Scientist: A tryptophan on a strand of Ficolin-1-A, our target, lies against the fifth strand of a 92-residue minibinder.

The target is: MFHDSWELCPHTAEMWTPLTVLLLTYRLCAAGAGAHDIPLESAIGAGPERLRAVEQRLSQLSAHLAQLDGRLEARLAQRADGEWRPEDCAAVQQRHRLSGTYTVYPPTCGNGGGIRVYCDMETDGGGWTVISRRDDVPHHQDFNLNWQSYKWGFGNLSAEFWMGNEYLNLMTSLDQVQLRVDLKDWENGTAYATYTPFSVGTEEQKYVLKLGND

The starting binder is: MKRLLYTREDESGDRIEIIEEPDEDGRKKYTIIVYNEDGKVISTIKIKQPSPSDNDHLLKVLFKFFGMIYDGEYELEDELDFKIEIMIRPLS

The predicted pose of the binder on its target:
């Protein structure tokens, strides 16, 4: 008797417990199968009010289901929008062209909450994930820190910082990356170096630096 | 004339060297070479001096930076005379 429409979709059917089926069966039996030769006056008075009550409950149920359906659709749309998980600044650049702080999700991080990084979208075509910066700032970051500080990173992404050797290992362990080092003196002299590939070993390997032949 | 400015060996037997060479207009260029334990070159980084004046601070900072990455430690002994930005990008 349950129909093949929304009311009978697989998810709704799986949620139909014996109690739910019993209540629906009871309602159908009470409304239709139990009718007898009732006096006309009683039938008119009782029938219209009971029918109106059933219609009102069906309308309430229909409105409730529509509201739940609307909320589900909104949550699915929000989940799709909120699940863009760029792996690095090159992926971030597909949607964002300004340098600044972003969250990235390297594949080696599993289901973690991502890593806050600074993306340079201007240098050499952009898409660079900045792993460390020293700058001429009023209050320099202290770099004479211990192993745990270099493991997890320290400093301010908008000023001077070290991203973290553990995250550097995660970002360089699967795919080949290019490293770029930019230097600028205060007399506007510039220099840069690149090498390919670049990776950093695990903590057990003491974050050993591995550089290509560039 | 090439001049070896620095060398360091890590626990795995890998070695880093920093070499200074003449370049154009009285400038210098610097080569950072990483060798594996068998003496094979596994990496080379080249940096040109950014101005005609010899800027030892560029070399000192690069050495400290690469020493820190290589060893997992860092000691900054000098004031910085320049901006450094170190960054990575995937090969396409």
């Amino acid at each position: 008797m349950f129909h093949d429409s929304w009311e009978l979709c697989p998810h709704t059917a799986e949620m139909w417990t014996p109690l739910t089926v019993l209540l629906l069966t009871y309602r159908l039996c009470a409304a239709g199968a139990g009718a007898h030769d009732i006096p006309l006056e009683s039938a008119i008075g009782a029938g219209p009010e009971r029918l109106r009550a059933v219609e009102q409950r069906l309308s309430q149920l229909s409105a409730h289901l529509a509201q739940l359906d609307g909320r589900l659709e909104a949550r699915l749309a929000q989940r799709a929008d909120g699940e863009w998980r760029p792996e690095d600044c090159a992926a971030v650049q597909q949607r964002h062209r300004l340098s600044g702080t972003y969250t990235v999700y390297p594949p080696t991080c599993g289901n973690g909450g991502g890593i806050r990084v600074y993306c340079d979208m201007e240098t050499d075509g952009g898409g660079w994930t900045v792993i460390s910066r020293r700058d001429d700032v009023p209050h320099h970051q202290d770099f004479n820190l211990n192993w745990q500080s270099y493991k997890w990173g320290f400093g301010n992404l908008s000023a001077e910082f070290w991203m973290g050797n553990e995250y550097l290992n995660l970002m360089t362990s699967l795919d080949q990356v290019q490293l770029r080092v930019d230097l600028k003196d205060w007399e506007n002299g510039t220099a840069y170096a690149t090498y390919t590939p670049f990776s950093v070993g695990t903590e057990e390997q003491k974050y050993v630096l591995k550089l290509g032949n560039d | 004339m090439k001049r070896l400015l620095y060398t360091r060996e890590d626990e795995s037997g890998d070695r880093i060297e920093i070499i200074e060479e003449p370049d154009e207009d009285g400038r210098k260029k610097y080569t950072i070479i990483v060798y594996n334990e068998d003496g094979k070159v596994i990496s080379t980084i080249k940096i040109k001096q950014p101005s005609p004046s010899d800027n030892d601070h560029l070399l000192k900072v690069l050495f400290k930076f690469f020493g820190m990455i290589y060893d997992g430690e860092y000691e900054l002994e000098d004031e910085l005379d320049f901006k450094i930005e170190i960054m990575i990008r995937p090969l396409s």

Colleague: That is target Trp128. All structures and outcomes here come from computation, not measurement.

Scientist: Would the binder's Lys48His/Asp81Gly mutant bind better or worse than the start?

Colleague: Far better, by prediction, and both substitutions are kept. The pose shifts, and binder His48, Lys46 and Thr44 form new backbone hydrogen bonds with target Tyr192, Thr194 and Thr196. Loop position 81 loses its bond to target Trp186. Pairing the fourth strand probably explains the gain, though neither substitution is isolated.

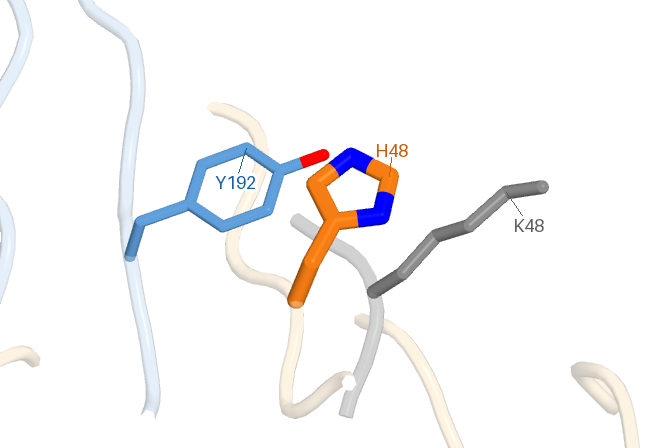
Lys48His beside target Tyr192, with the old binder overlaid on the new pose, the old side chain gray, the new orange and the target blue. Throughout, dashed lines are the polar contacts of just the one model drawn; the text counts only contacts that most of the models share.

Scientist: If we introduce Leu62Ala/Phe82Val/Lys83Pro/Ile86Val, should we expect improvement?

Colleague: No, expect a steep decline. The binder's helical Leu62 nestles against target Val181, Leu183 and Ala191 through Ala193; alanine only grazes Leu183. Binder Val86 and Pro83 also give up packing against target Ser132 and Asp135. Lost packing is a plausible cause.

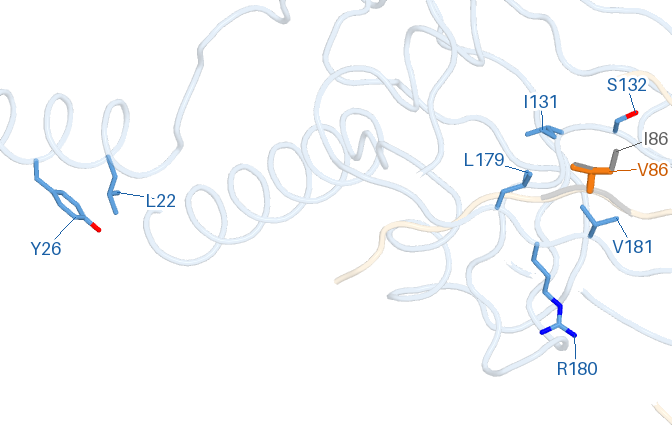
Ile86Val among target Ile131, Ser132, Leu179 and Val181.

Scientist: Does Ile69Leu/Ile88Leu impair binding?

Colleague: No, predicted binding is left intact, but neither is kept. Helix position 69 makes no lasting contact either way. Strand position 88 still touches target Ile131, Leu179 and Phe198, trading Val177 for Leu168, so this hydrophobic patch seems to accept either isomer.

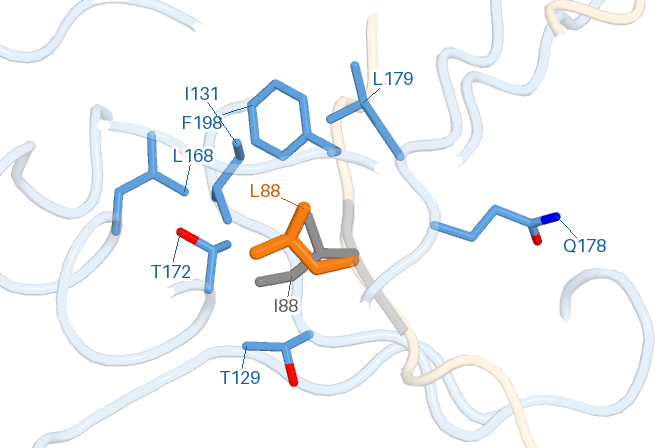
Ile88Leu with target Ile131, Leu168, Leu179 and Phe198.

Scientist: Rate Ser43His/Ser53Tyr as positive, negative or null for affinity.

Colleague: Negative, the prediction says. Both larger side chains add contacts, His43 hydrogen-bonding to target Tyr195 and Tyr53 reaching target Asp185. But the pose shifts, and the binder's helical Leu58 and Leu62 lose some packing, which may outweigh those gains.

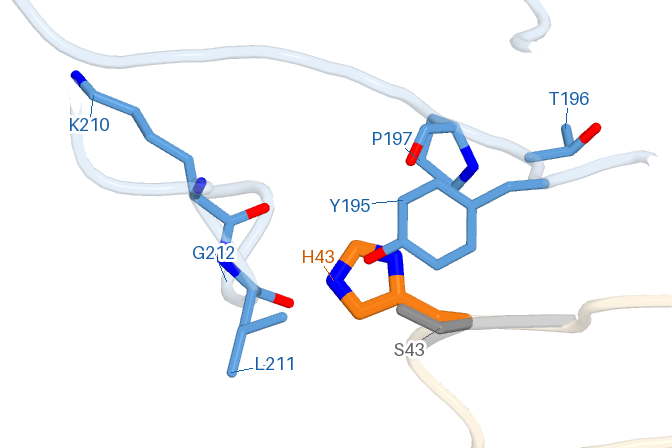
Ser43His near target Tyr195, Pro197 and Leu211.

Scientist: Does Ser43Gln/Leu91Ile compromise binding relative to the best design so far?

Colleague: Yes, it is predicted to. Gln43, on the fourth strand, bonds to target Pro197's backbone, and Ile91 keeps leucine's partners while adding that proline. The contacts don't explain the decline.

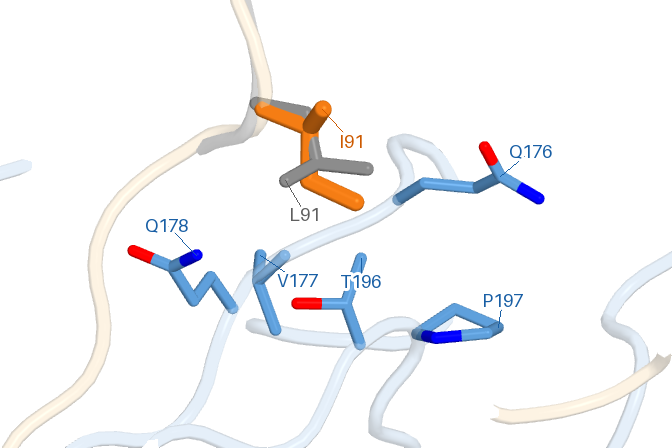
Leu91Ile with target Gln176, Val177, Gln178, Thr196 and Pro197.

Scientist: Does Ser51Glu/Ile88Leu/Arg89Met/Leu91Phe tend to improve or spoil binding?

Colleague: It improves predicted binding, and all four carry forward. Binder Leu88 stays in its hydrophobic patch, Met89 against target Trp128, and Phe91 against target Val177. Position 89 loses its salt bridge to target Asp124, and loop position 51 disengages, while binder Tyr6 and Met68 reach target Trp6. No single substitution can claim the gain.

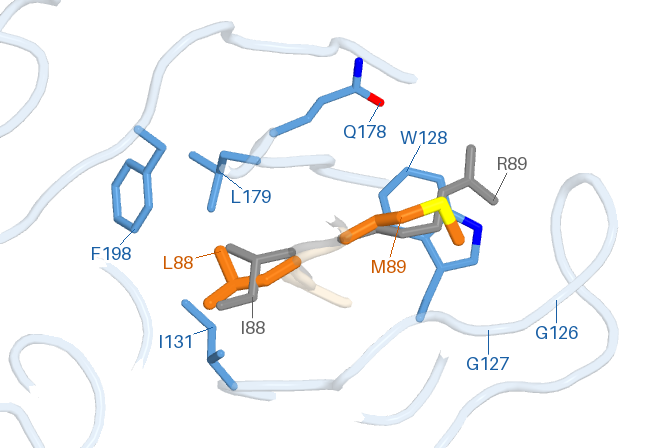
Ile88Leu/Arg89Met with target Trp128, Ile131, Leu179 and Phe198.

Scientist: Would Ile18Val/His48Leu/Val61Ile/Met68Trp bind better or worse than that?

Colleague: Worse, as modelled. Positions 48 and 61 keep their partners, but binder positions 6, 18 and 68 all lose target Trp6. Breaking up that nonpolar cluster may be the cost.

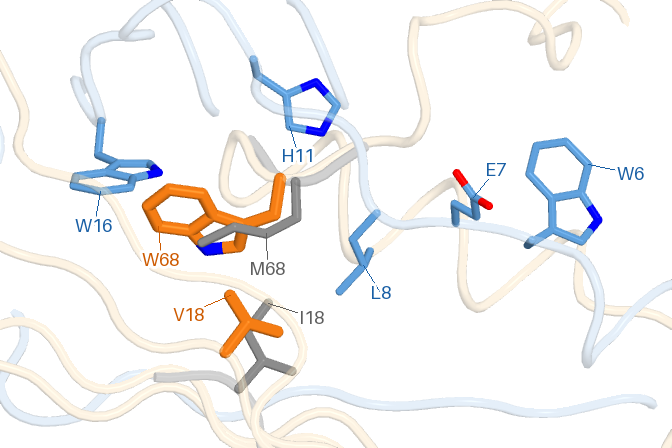
Met68Trp/Ile18Val near target Trp6 and Trp16.

Scientist: Should we expect improvement from Glu85Tyr, on the fifth strand?

Colleague: No, expect a decline. Glutamate forms a salt bridge with target Arg133, despite the like charge of nearby Asp120. Tyrosine rests against that arginine and hydrogen-bonds to target Asp135, which apparently cannot replace the charge pairing.

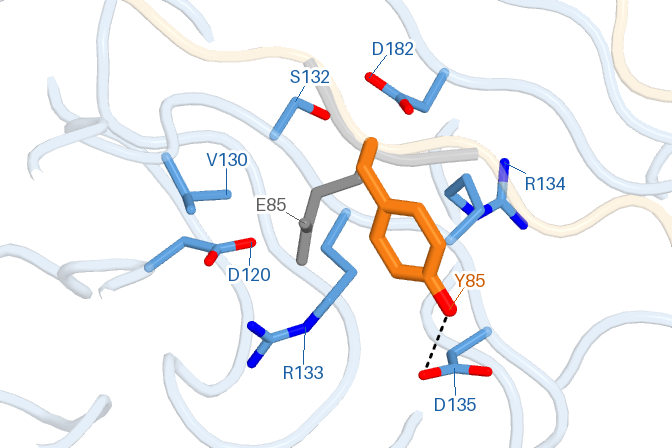
Glu85Tyr with target Asp120, Arg133 and Asp135.

Scientist: Does Asp10Leu/Ile42Met/Leu62Met/Gly81His impair binding?

Colleague: Yes, predicted binding is badly impaired. The pose moves, and Met62 retains only target Val181 from leucine's patch. Positions 42 and 81 lose backbone bonds to target Gly212 and Trp186, while position 10 stays uninvolved. Several losses may contribute.

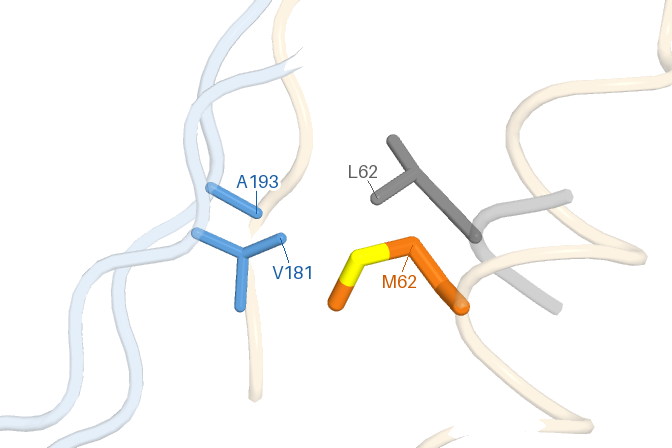
Leu62Met near target Val181 and Ala193, with the old binder overlaid on the new pose.

Scientist: How would you rate Leu5Ile/Asp10Pro/Ile16Phe/Ile84Leu for affinity?

Colleague: Negative, by prediction. Leu84 keeps isoleucine's contacts with target Arg134 and Leu183, but position 5 loses target Phe2. Positions 10 and 16 have no stable target partners, though proline, lacking a backbone hydrogen-bond donor, might disturb the binder's first strand.

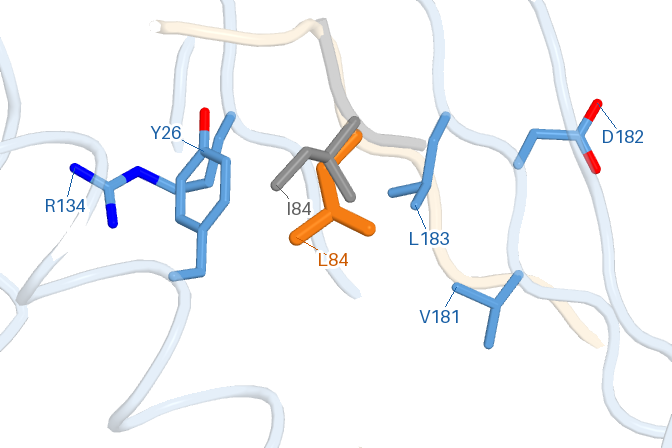
Ile84Leu with target Arg134 and Leu183.

Scientist: Does the reversal Met89Arg compromise binding?

Colleague: No, it is predicted to match the best design so far, so methionine stays. Arginine restores the salt bridge with target Asp124, while contacts with target Trp6 disappear elsewhere. Both long side chains lie against target Gly127 and Trp128, suggesting that charge is optional here.

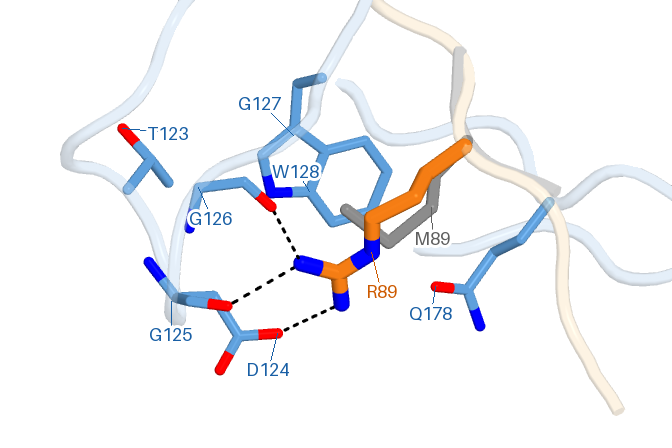
Met89Arg with target Asp124, Gly127 and Trp128.

Scientist: Does Tyr74Phe, in a loop, improve or spoil binding?

Colleague: It improves modelled binding and is kept. Tyrosine has no lasting contact, whereas phenylalanine meets target Leu209; removing the hydroxyl probably suits that nonpolar neighbor. The pose shifts, bringing the binder's helical Phe66 and Ile69 against target Leu211 and Tyr195. The contacts of binder Tyr6 and Met68 with target Trp6 go, so they seem dispensable.

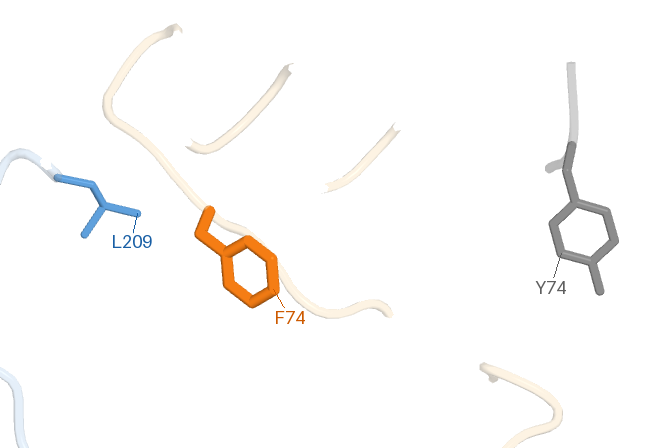
Tyr74Phe beside target Leu209, with the old binder overlaid on the new pose.

Scientist: Would Glu85Ile bind better or worse?

Colleague: Worse, the prediction says. Isoleucine preserves the packing with target Val130 and the backbone bond to Asp182, but cannot form the Arg133 salt bridge. As with tyrosine, the missing negative charge is the likely cause.

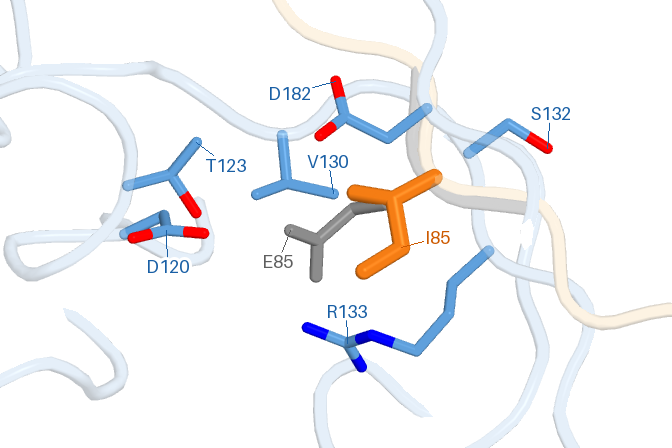
Glu85Ile with target Val130, Arg133 and Asp182.

Scientist: If we introduce Ile45Lys/Leu62Ile, should the binder improve?

Colleague: No, expect a large decline. The mutant cannot be placed reliably, so its contacts are unknown. Lysine puts a charge where binder Ile45 lies against target Tyr195, and isoleucine's branching near the backbone may fit Leu62's site poorly. Either could be responsible.

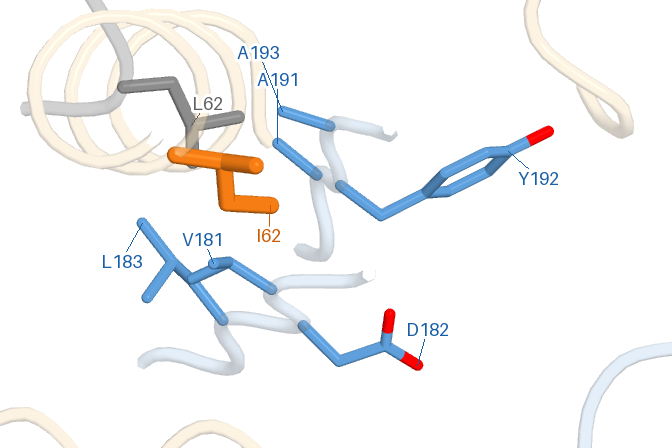
Leu62Ile overlaid on the earlier pose, near target Val181, Leu183 and Ala193.

Scientist: Does Met87Thr, on the fifth strand, impair binding?

Colleague: No, predicted binding holds, though it isn't adopted. Threonine reaches fewer residues but keeps target Trp128, Val130 and the backbone bond to Arg180. Methionine's extra length appears unnecessary.

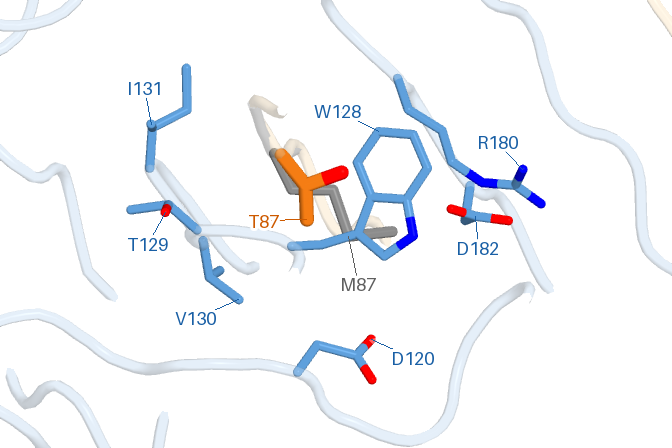
Met87Thr with target Trp128, Val130 and Arg180.

Scientist: Is Phe66Thr, in the helix, positive, negative or null for affinity?

Colleague: Null, by prediction, so phenylalanine remains. Threonine loses target Leu211 but still touches and hydrogen-bonds to Tyr195, which may be enough.

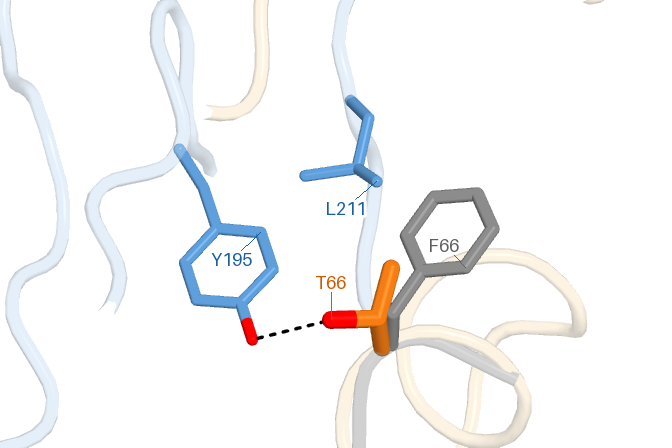
Phe66Thr with target Tyr195 and Leu211.

Scientist: Does Thr44Gln/Leu62Phe/Phe66His/Tyr70Trp compromise binding?

Colleague: Yes, severely in the prediction, and no trustworthy arrangement emerges. Beforehand, binder Thr44 pairs with target Thr196, and binder Phe66 and Tyr70 touch target Leu211. Phenylalanine might overcrowd Leu62's site, but the other substitutions could matter too.

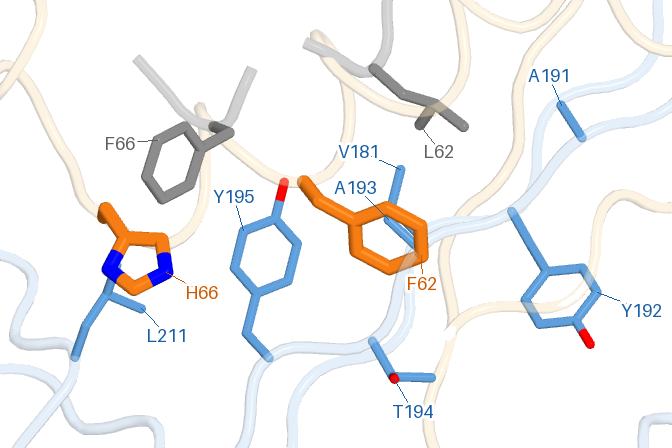
Leu62Phe/Phe66His overlaid on the earlier pose, near target Val181, Ala193, Tyr195 and Leu211.

Scientist: Does Ile42Val/Ile47Leu/Lys83Met/Met87Ser tend to improve or spoil binding?

Colleague: It is expected to spoil it badly. On the fourth strand, Val42 bonds to target Gly212 and Leu47 meets target Ala193. On the fifth, Met83 forfeits lysine's salt bridge with target Asp135, and Ser87 covers less surface. Binder Gly72 also loses its backbone bond to target Leu209. Together these losses may dominate.

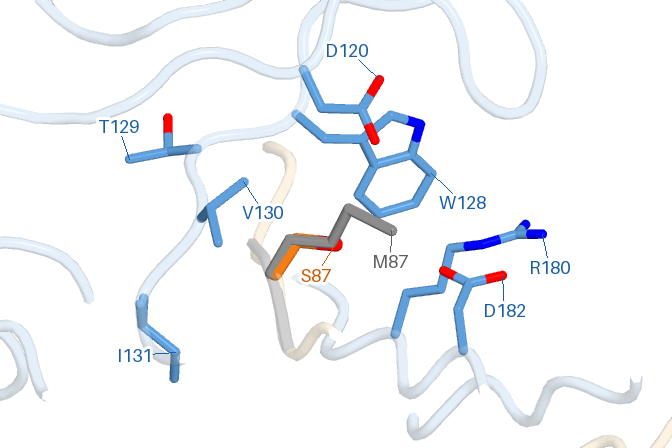
Met87Ser with target Trp128, Val130 and Arg180.

Scientist: Which design comes out best?

Colleague: The one carrying Lys48His/Ser51Glu/Tyr74Phe/Asp81Gly/Ile88Leu/Arg89Met/Leu91Phe. It is predicted to bind far better than the start, with a confidently modelled interface.

Its sequence is: MKRLLYTREDESGDRIEIIEEPDEDGRKKYTIIVYNEDGKVISTIKIHQPEPSDNDHLLKVLFKFFGMIYDGEFELEDELGFKIEIMLMPFS

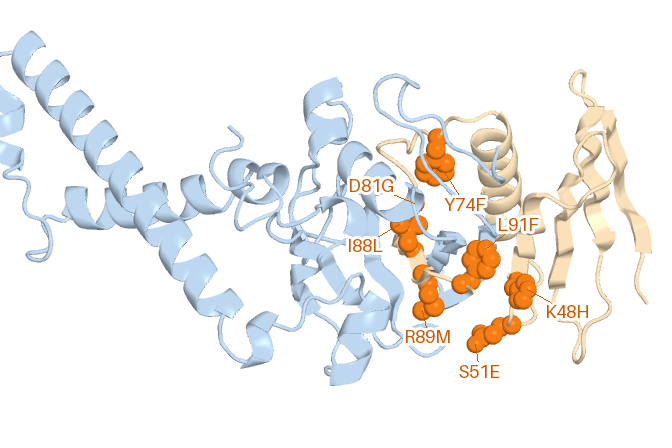
The final complex, target pale blue and binder pale orange, with side chains that differ from the start as orange spheres.

Scientist: So what does this target want from a binder?

Colleague: The predictions favor two strands paired with the target's backbone, through binder positions 44, 46 and 48 and through 83 to 89. They favor aliphatic side chains at 84, 86 and 88, phenylalanine at 74 beside target Leu209, and glutamate at 85 facing target Arg133. Lysine at 83, facing target Asp135, may help too.

Leucine looks preferred at helix position 62: every mutant replacing it fares far worse, although none changes it alone. Positions 66 and 87 tolerate threonine, and 89 takes methionine or arginine. The predictions argue against neutralizing position 85, reshaping 62, or enlarging Ser43 merely to add contacts.